User: The target is holo-[acyl-carrier-protein] synthase from Lactobacillaceae: MIKGLGVDIAEIDRVRKIYGKHPKFVDKILNPDEIEVFDSLNTEKQKMTYLTGRFSSKESFTKAMGTGLGKIGFHDLSILNHPSGQPYIKTDIFDGNIQISISDTDELVITEVIIEEE

The starting binder is a nanobody: QVQLVESGGGVVQPGRSLRLSCAASGFTDNGFEEGWYRQAPGKQRELVASIIIIVDDPNYADSVKGRFTISRDNSKNTMYLQMNSLKPEDTAVYYCARTNRLVPFRASNVDYWGQGTQVTVSS

Here is the predicted structure of the unmutated complex.
């Protein structure tokens, strides 16, 4: 049974401007395992889309959880990819099933997280 | 559950100062940007100042630059607006505003509004 649903939309250009002014933004959003992926990306466009998607995914997760866990920080979860490319959420703060989807254009990222009963 | 509560409004003489507070409660998310809007009678709500929470990056309307300072106490989840050298044209209802999305901070993108606090600058 679906316990929660979160959706978020983010503008890549907004993230690009913030990162350009404040490179430490990466460290505030991403865990080391996500930073490893970020650093491996070959283009600025790929890096900005990745960073935007990870921020947005973490907001979608928070919306899906509601108020049940109290505060949820950016470092409480990582969004990683299976070898197939499919994203998943790695976290210790929730044991149930978590589904995530990420879609993007040149300008926007949309993310959705569904929380299910175990 | 989630709410933004303004305080610190009042009636003051020109040239004086006020400090507004906006206490955020019930939020479980990290938030992205908070700020102050104001609305004078008969006018549209306008951005006064904003701050990107995670990187502490303020932005100001030209009409208040050098006079107003926005800041945040993250431990109290409270935003402040220090308003110095107040002028009669600063008279308005001041609203705190918050968005959790990575979008431009304009009124149509605000996710949460406070109820507003009146600031009146008059002789």
């Amino acid at each position: 049974m679906i316990k929660g649903l979160g959706v978020d939309i983010a503008e890549i250009d907004r993230v690009r401007k913030i990162y350009g002014k404040h490179p430490k933004f990466v460290d505030k959003i991403l865990n080391p395992d996500e930073i490893e992926v970020f650093d491996s990306l070959n283009t600025e466009k790929q890096k900005m889309t990745y960073l935007t998607g990870r921020f947005s995914s973490k907001e979608s997760f928070t919306k899906a959880m509601g108020t049940g866990l109290g505060k949820i920080g950016f470092h409480d979860l990582s969004i990683l990819n299976h070898p197939s490319g499919q994203p998943y959420i790695k976290t210790d703060i929730f044991d149930g099933n978590i589904q995530i989807s990420i879609s993007d254009t040149d300008e926007l990222v949309i993310t959705e997280v569904i929380i299910e009963e175990e | 559950q989630v709410q933004l509560v303004e305080s610190g409004g009042g009636v003051v003489q020109p040239g004086r100062s006020l400090r507004l507070s906006c206490a955020a409660s019930g939020f479980t998310d990290n938030g992205f940007e908070e700020g102050w809007y104001r609305q004078a009678p008969g006018k549209q709500r306008e951005l006064v100042a904003s701050i990107i929470i995670i990187v502490d990056d303020p932005n100001y309307a030209d009409s208040v630059k050098g006079r107003f300072t926005i800041s945040r106490d993250n431990s109290k989840n409270t935003m402040y607006l220090q308003m110095n050298s107040l002028k009669p044209e600063d008279t308005a209802v001041y609203y705190c505003a918050r968005t959790n999305r990575l979008v431009p901070f304009r009124a149509s993108n605000v996710d949460y509004w406070g109820q507003g606090t009146q600031v009146t600058v008059s002789s």

Where do they meet?

Expert: The site is largely helical. Binder F32 and CDR2 cover a hydrophobic patch including target I18, F25 and F55. CDR1 also follows the target's G66 to I72 loop, near acidic E59, while CDR3 meets a strand at target E11. Numbering is sequential along each chain, with no antibody scheme. All structures and outcomes here are computed predictions, not measurements.

User: What does N100->D do in CDR3?

Expert: The mutant ranks about level with the start, which remains the incumbent, or best design so far. Either side chain only grazes target D8, F55 and E59, which may be why the charge matters little.

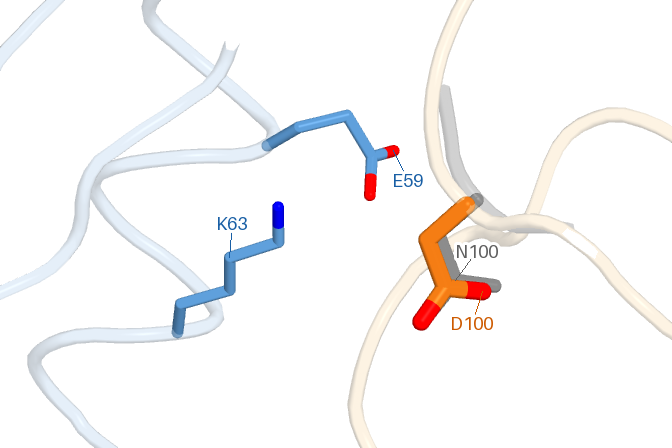
N100->D near target E59 and K63, with the old side chain gray, the new one orange and target residues blue. Dashes in these pictures mark polar contacts in a single prediction; the text follows the consensus of the predictions, so the two can differ.

User: And F32->E in CDR1 with R101->Q in CDR3?

Expert: This pair underperforms in silico. Binder F32 rests against target R14, I18 and F55; glutamate keeps F55 but sits near acidic D8 and E59. Binder Q101 settles against target I9, while L102 shifts from target A10 and V15 to I18. Charge repulsion is plausible, though neither substitution is isolated.

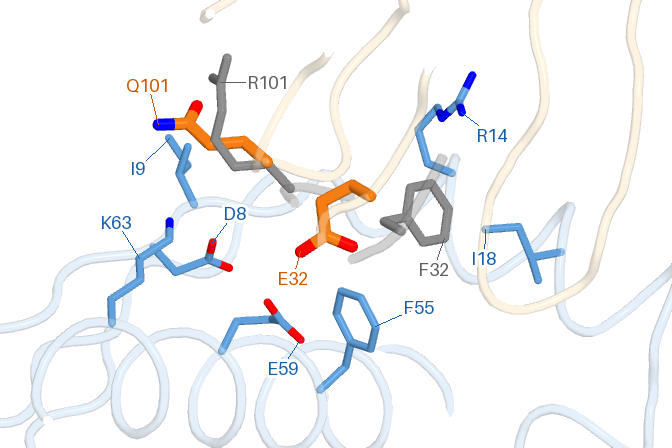
F32->E and R101->Q among target D8, I9, R14, I18, F55 and E59.

User: What about G31->A in CDR1 with R101->G?

Expert: It ranks worse. Binder G31 brushes target F55 and E59, whereas alanine has no lasting contact. Binder R101 skims target D8, I9 and K63, and glycine is similarly peripheral. Such faint contacts do not explain the drop.

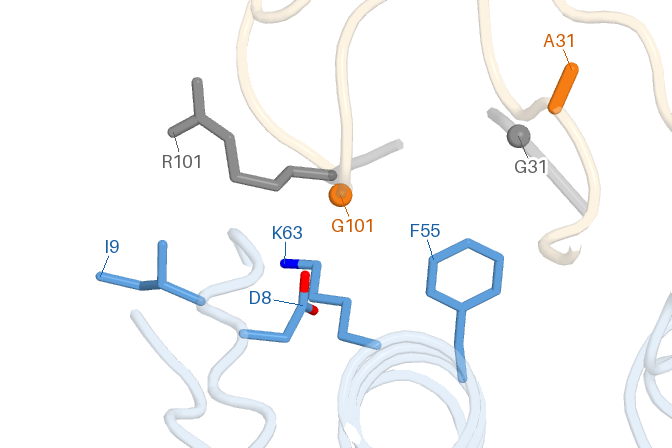
G31->A and R101->G with target D8, I9, F55 and K63.

User: How does D29->S in CDR1 fare?

Expert: It outperforms the start in silico and becomes the incumbent. Both residues lie against target T62, but serine removes a negative charge beside target E59, probably relieving repulsion.

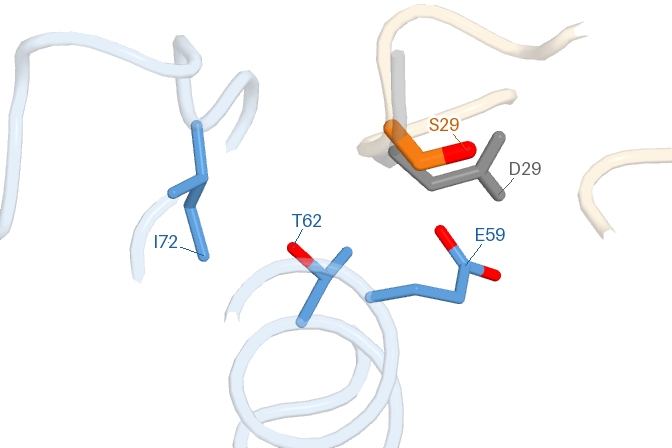
D29->S beside target E59, T62 and I72.

User: And its neighbor, T28->N?

Expert: The ranking is essentially unchanged, so T28 stays. Asparagine keeps the hydrogen bonds to the backbone of target G66 and I72. It trades packing against T67 and G70 for packing and a hydrogen bond at T62, apparently an even exchange.

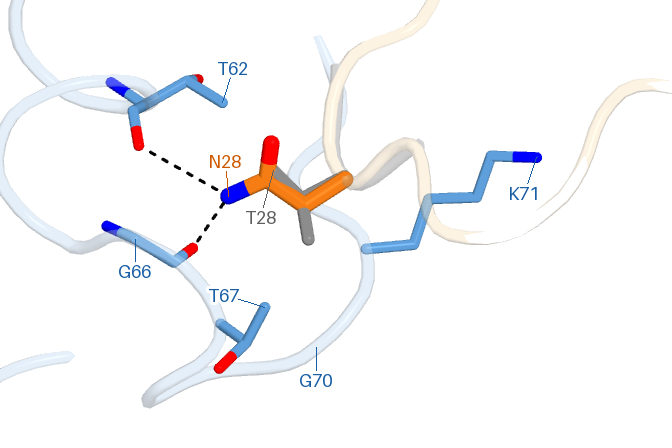
T28->N with target T62, G66, T67 and G70.

User: What if T28->N comes with R101->S?

Expert: That mutant ranks worse than the incumbent. Binder N28 behaves as before, and S101 replaces arginine's glancing contacts with a hydrogen bond to target D8. Since T28->N alone is neutral, R101->S is the likely cost, perhaps because positive charge suits this acidic neighborhood.

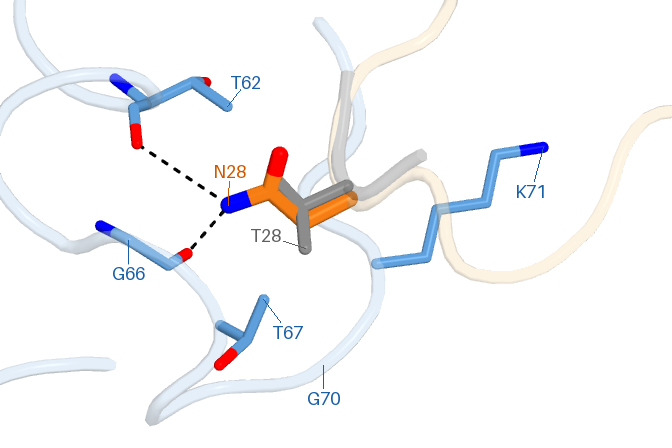
The T28->N part of this mutant, near target T62, G66, T67 and G70.

User: What about N30->P in CDR1 with P104->T in CDR3?

Expert: The pair ranks better, and both substitutions join the incumbent. Binder P30 gives up asparagine's hydrogen bond to the target I72 backbone but nestles against I72, G73 and F74. Where binder P104 simply touches target E11, threonine hydrogen-bonds to it, having a hydroxyl and a backbone NH that proline lacks. Binder V103 also gains contact with target E11 and a backbone hydrogen bond to R14. Either substitution could be responsible.

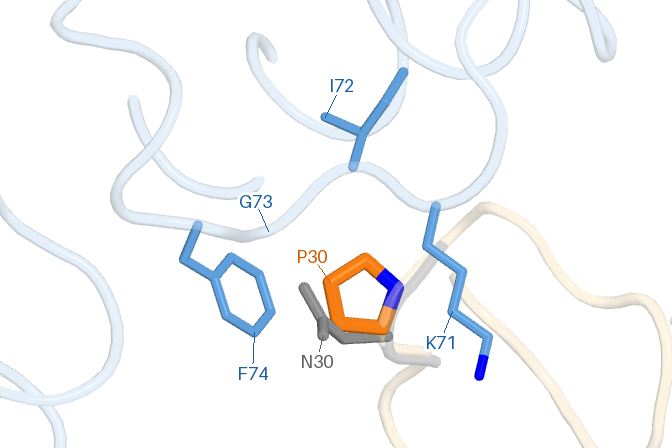
N30->P beside target K71, I72, G73 and F74.

User: How about N100->H and V103->E, both in CDR3?

Expert: They underperform by a wide margin in silico. Binder H100 turns a marginal contact with target E59 into a hydrogen bond. However, E103 loses the backbone bond to target R14 and brings a carboxylate close to target E11. That repulsion may dominate, but histidine could share the blame.

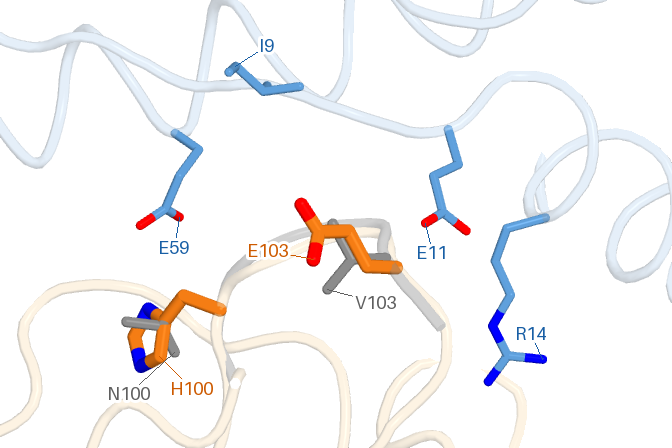
N100->H and V103->E with target I9, E11, R14 and E59.

User: And F32->D with V103->R?

Expert: This ranks far worse. Binder D32 holds none of the ring's contacts, and R103 merely skims target R14, losing valine's contact with E11. Binder T28 also lets go of target G70 and I72. The interface seems to loosen in several places, with no single cause isolated.

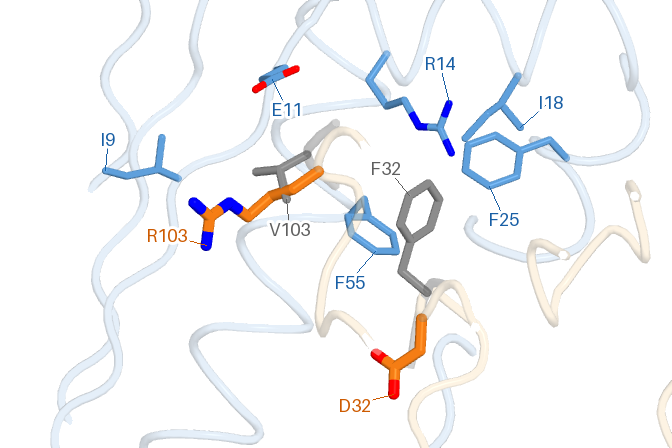
F32->D and V103->R among target E11, R14, I18, F25 and F55.

User: What happens with G31->M plus I54->M in CDR2?

Expert: The mutant underperforms in silico. Binder M54 meets the same target residues as isoleucine: F25, K28, I29 and F74. M31 finds no stable partner, and binder F32 and V103 lose their contacts with target R14. A side chain at 31 might disturb the loop, or flexible methionine might fit less well at 54.

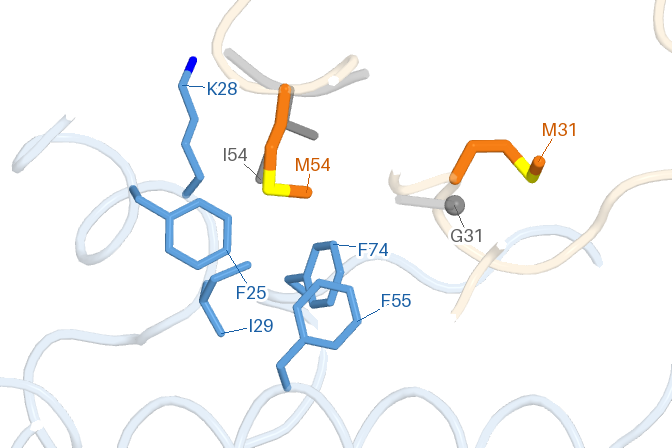
G31->M and I54->M with target F25, K28, I29, F55 and F74.

User: What does F32->R do alone?

Expert: It ranks far below the incumbent. Arginine stays against target F55 and forms a salt bridge with E59, but abandons R14 and I18. Binder T28 loses target G70 and I72, and S29 loses a hydrogen bond it makes to target E59 in the incumbent. A salt bridge apparently cannot replace the ring's hydrophobic fit.

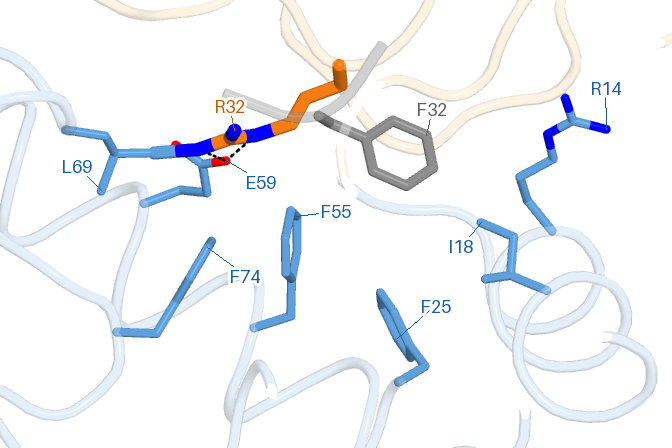
F32->R among target R14, I18, F25, F55 and E59.

User: And N100->D with L102->A in CDR3?

Expert: This mutant outperforms the incumbent in silico and replaces it. Alanine sheds leucine's contacts with target A10 and V15 but keeps F55 and the backbone pairing with E11. Binder I54 now reaches target F55, while D100 sits near the like-charged target E59. N100->D is neutral on the starting design, which points tentatively to alanine, perhaps letting the surfaces settle closer.

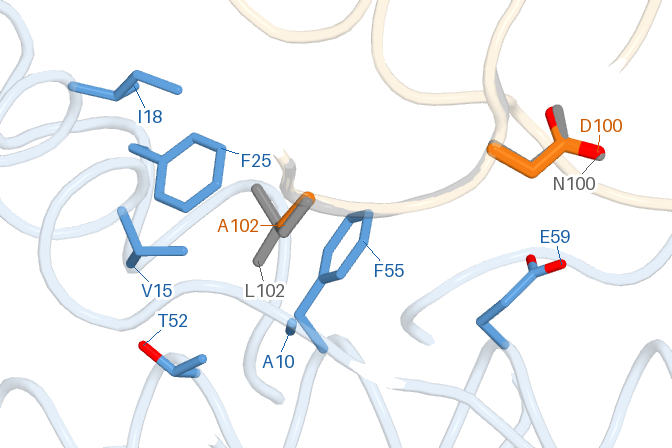
N100->D and L102->A with target A10, V15, F55 and E59.

User: What about T28->L with D57->W in CDR2?

Expert: It roughly ties, and the incumbent stands. Binder L28 loses the hydrogen bond to target G66 but adds contact with K71. W57 exchanges a salt bridge to target K21 and a hydrogen bond to H22 for broader packing across K17, I18, K21 and H22. Added surface may offset the lost polar bonds.

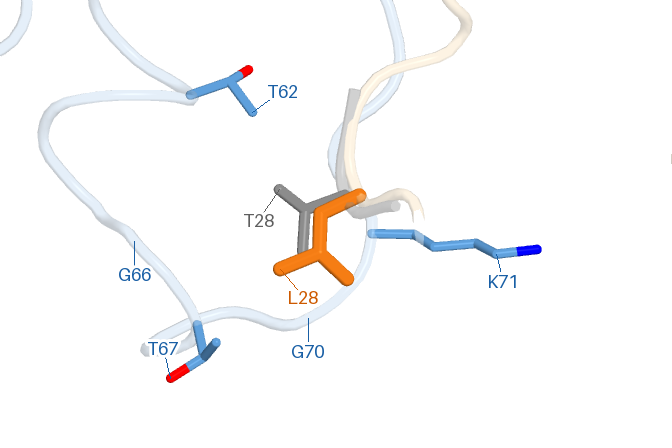
T28->L near target G66, T67, G70 and K71.

User: How do G31->W and F32->W fare together?

Expert: They rank worse. Binder W32 retains phenylalanine's partners and adds target F25, while W31, like glycine, hardly engages the target. Binder I54 loses target F55, so crowding by either tryptophan is possible.

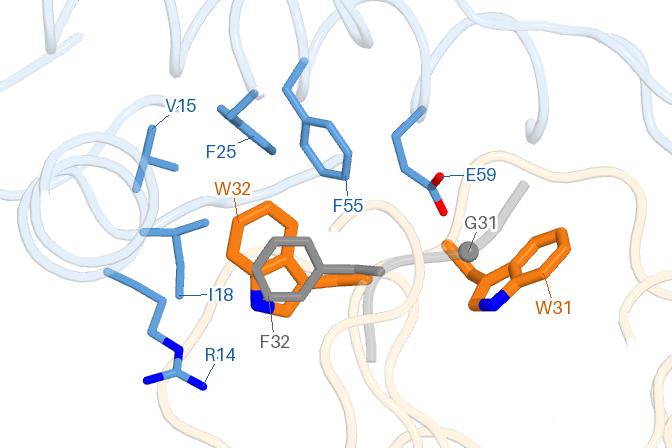
G31->W and F32->W among target R14, I18, F25, F55 and E59.

User: And E33->Y in CDR1 with V55->Y in CDR2?

Expert: The pair underperforms heavily in silico. Binder Y33 forfeits the salt bridge to target R14 without a replacement, while Y55 meets target H22 and F25 as valine does. The binder shifts position, with T28 losing target T67 and I54 losing target I29 and F55. Lost charge pairing, added bulk or both could explain it.

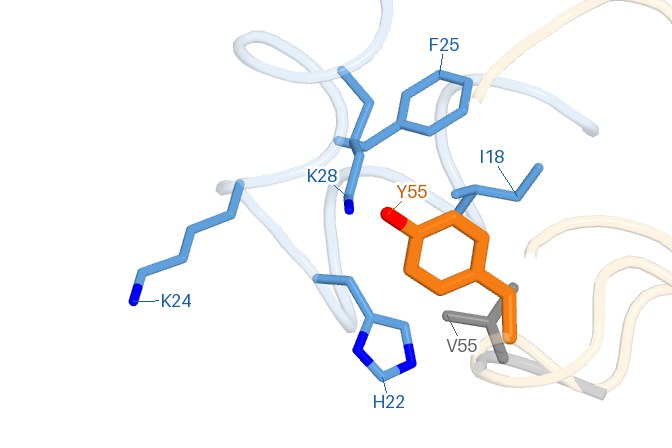
V55->Y near target I18, H22, F25 and K28, with the old binder laid onto the new pose.

User: Which design is best overall?

Expert: The one carrying D29->S, N30->P, N100->D, L102->A and P104->T ranks far better than the start and has a confidently predicted interface: QVQLVESGGGVVQPGRSLRLSCAASGFTSPGFEEGWYRQAPGKQRELVASIIIIVDDPNYADSVKGRFTISRDNSKNTMYLQMNSLKPEDTAVYYCARTDRAVTFRASNVDYWGQGTQVTVSS

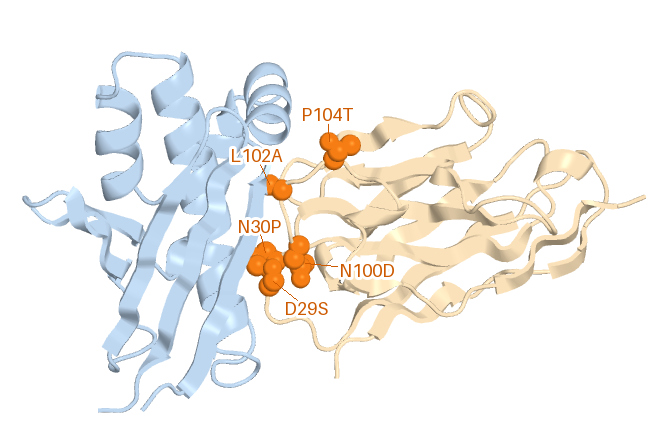
The final complex, with the target pale blue, the binder pale orange and side chains that differ from the start as orange spheres.

User: What does this target want from a binder?

Expert: The predictions favor a hydrophobic center, with binder F32 against target R14, I18 and F55, and aliphatic I52, I54 and V55 covering the patch around target I18, F25 and F74. At the rim, acidic binder E33 and D57 pair with target R14 and K21, though D57 appears replaceable. In CDR1, they favor neutral serine at 29, in a design that also has P30 against target F74 and T28 paired with the target I72 backbone. In CDR3, the favored combination has small A102 and polar T104, both hydrogen-bonded to target E11.

They disfavor charge at binder 32 and an acid at 29. On the weaker evidence of paired substitutions, they also argue against charge at 103, enlarging G31, removing R101, or placing tyrosines at both 33 and 55.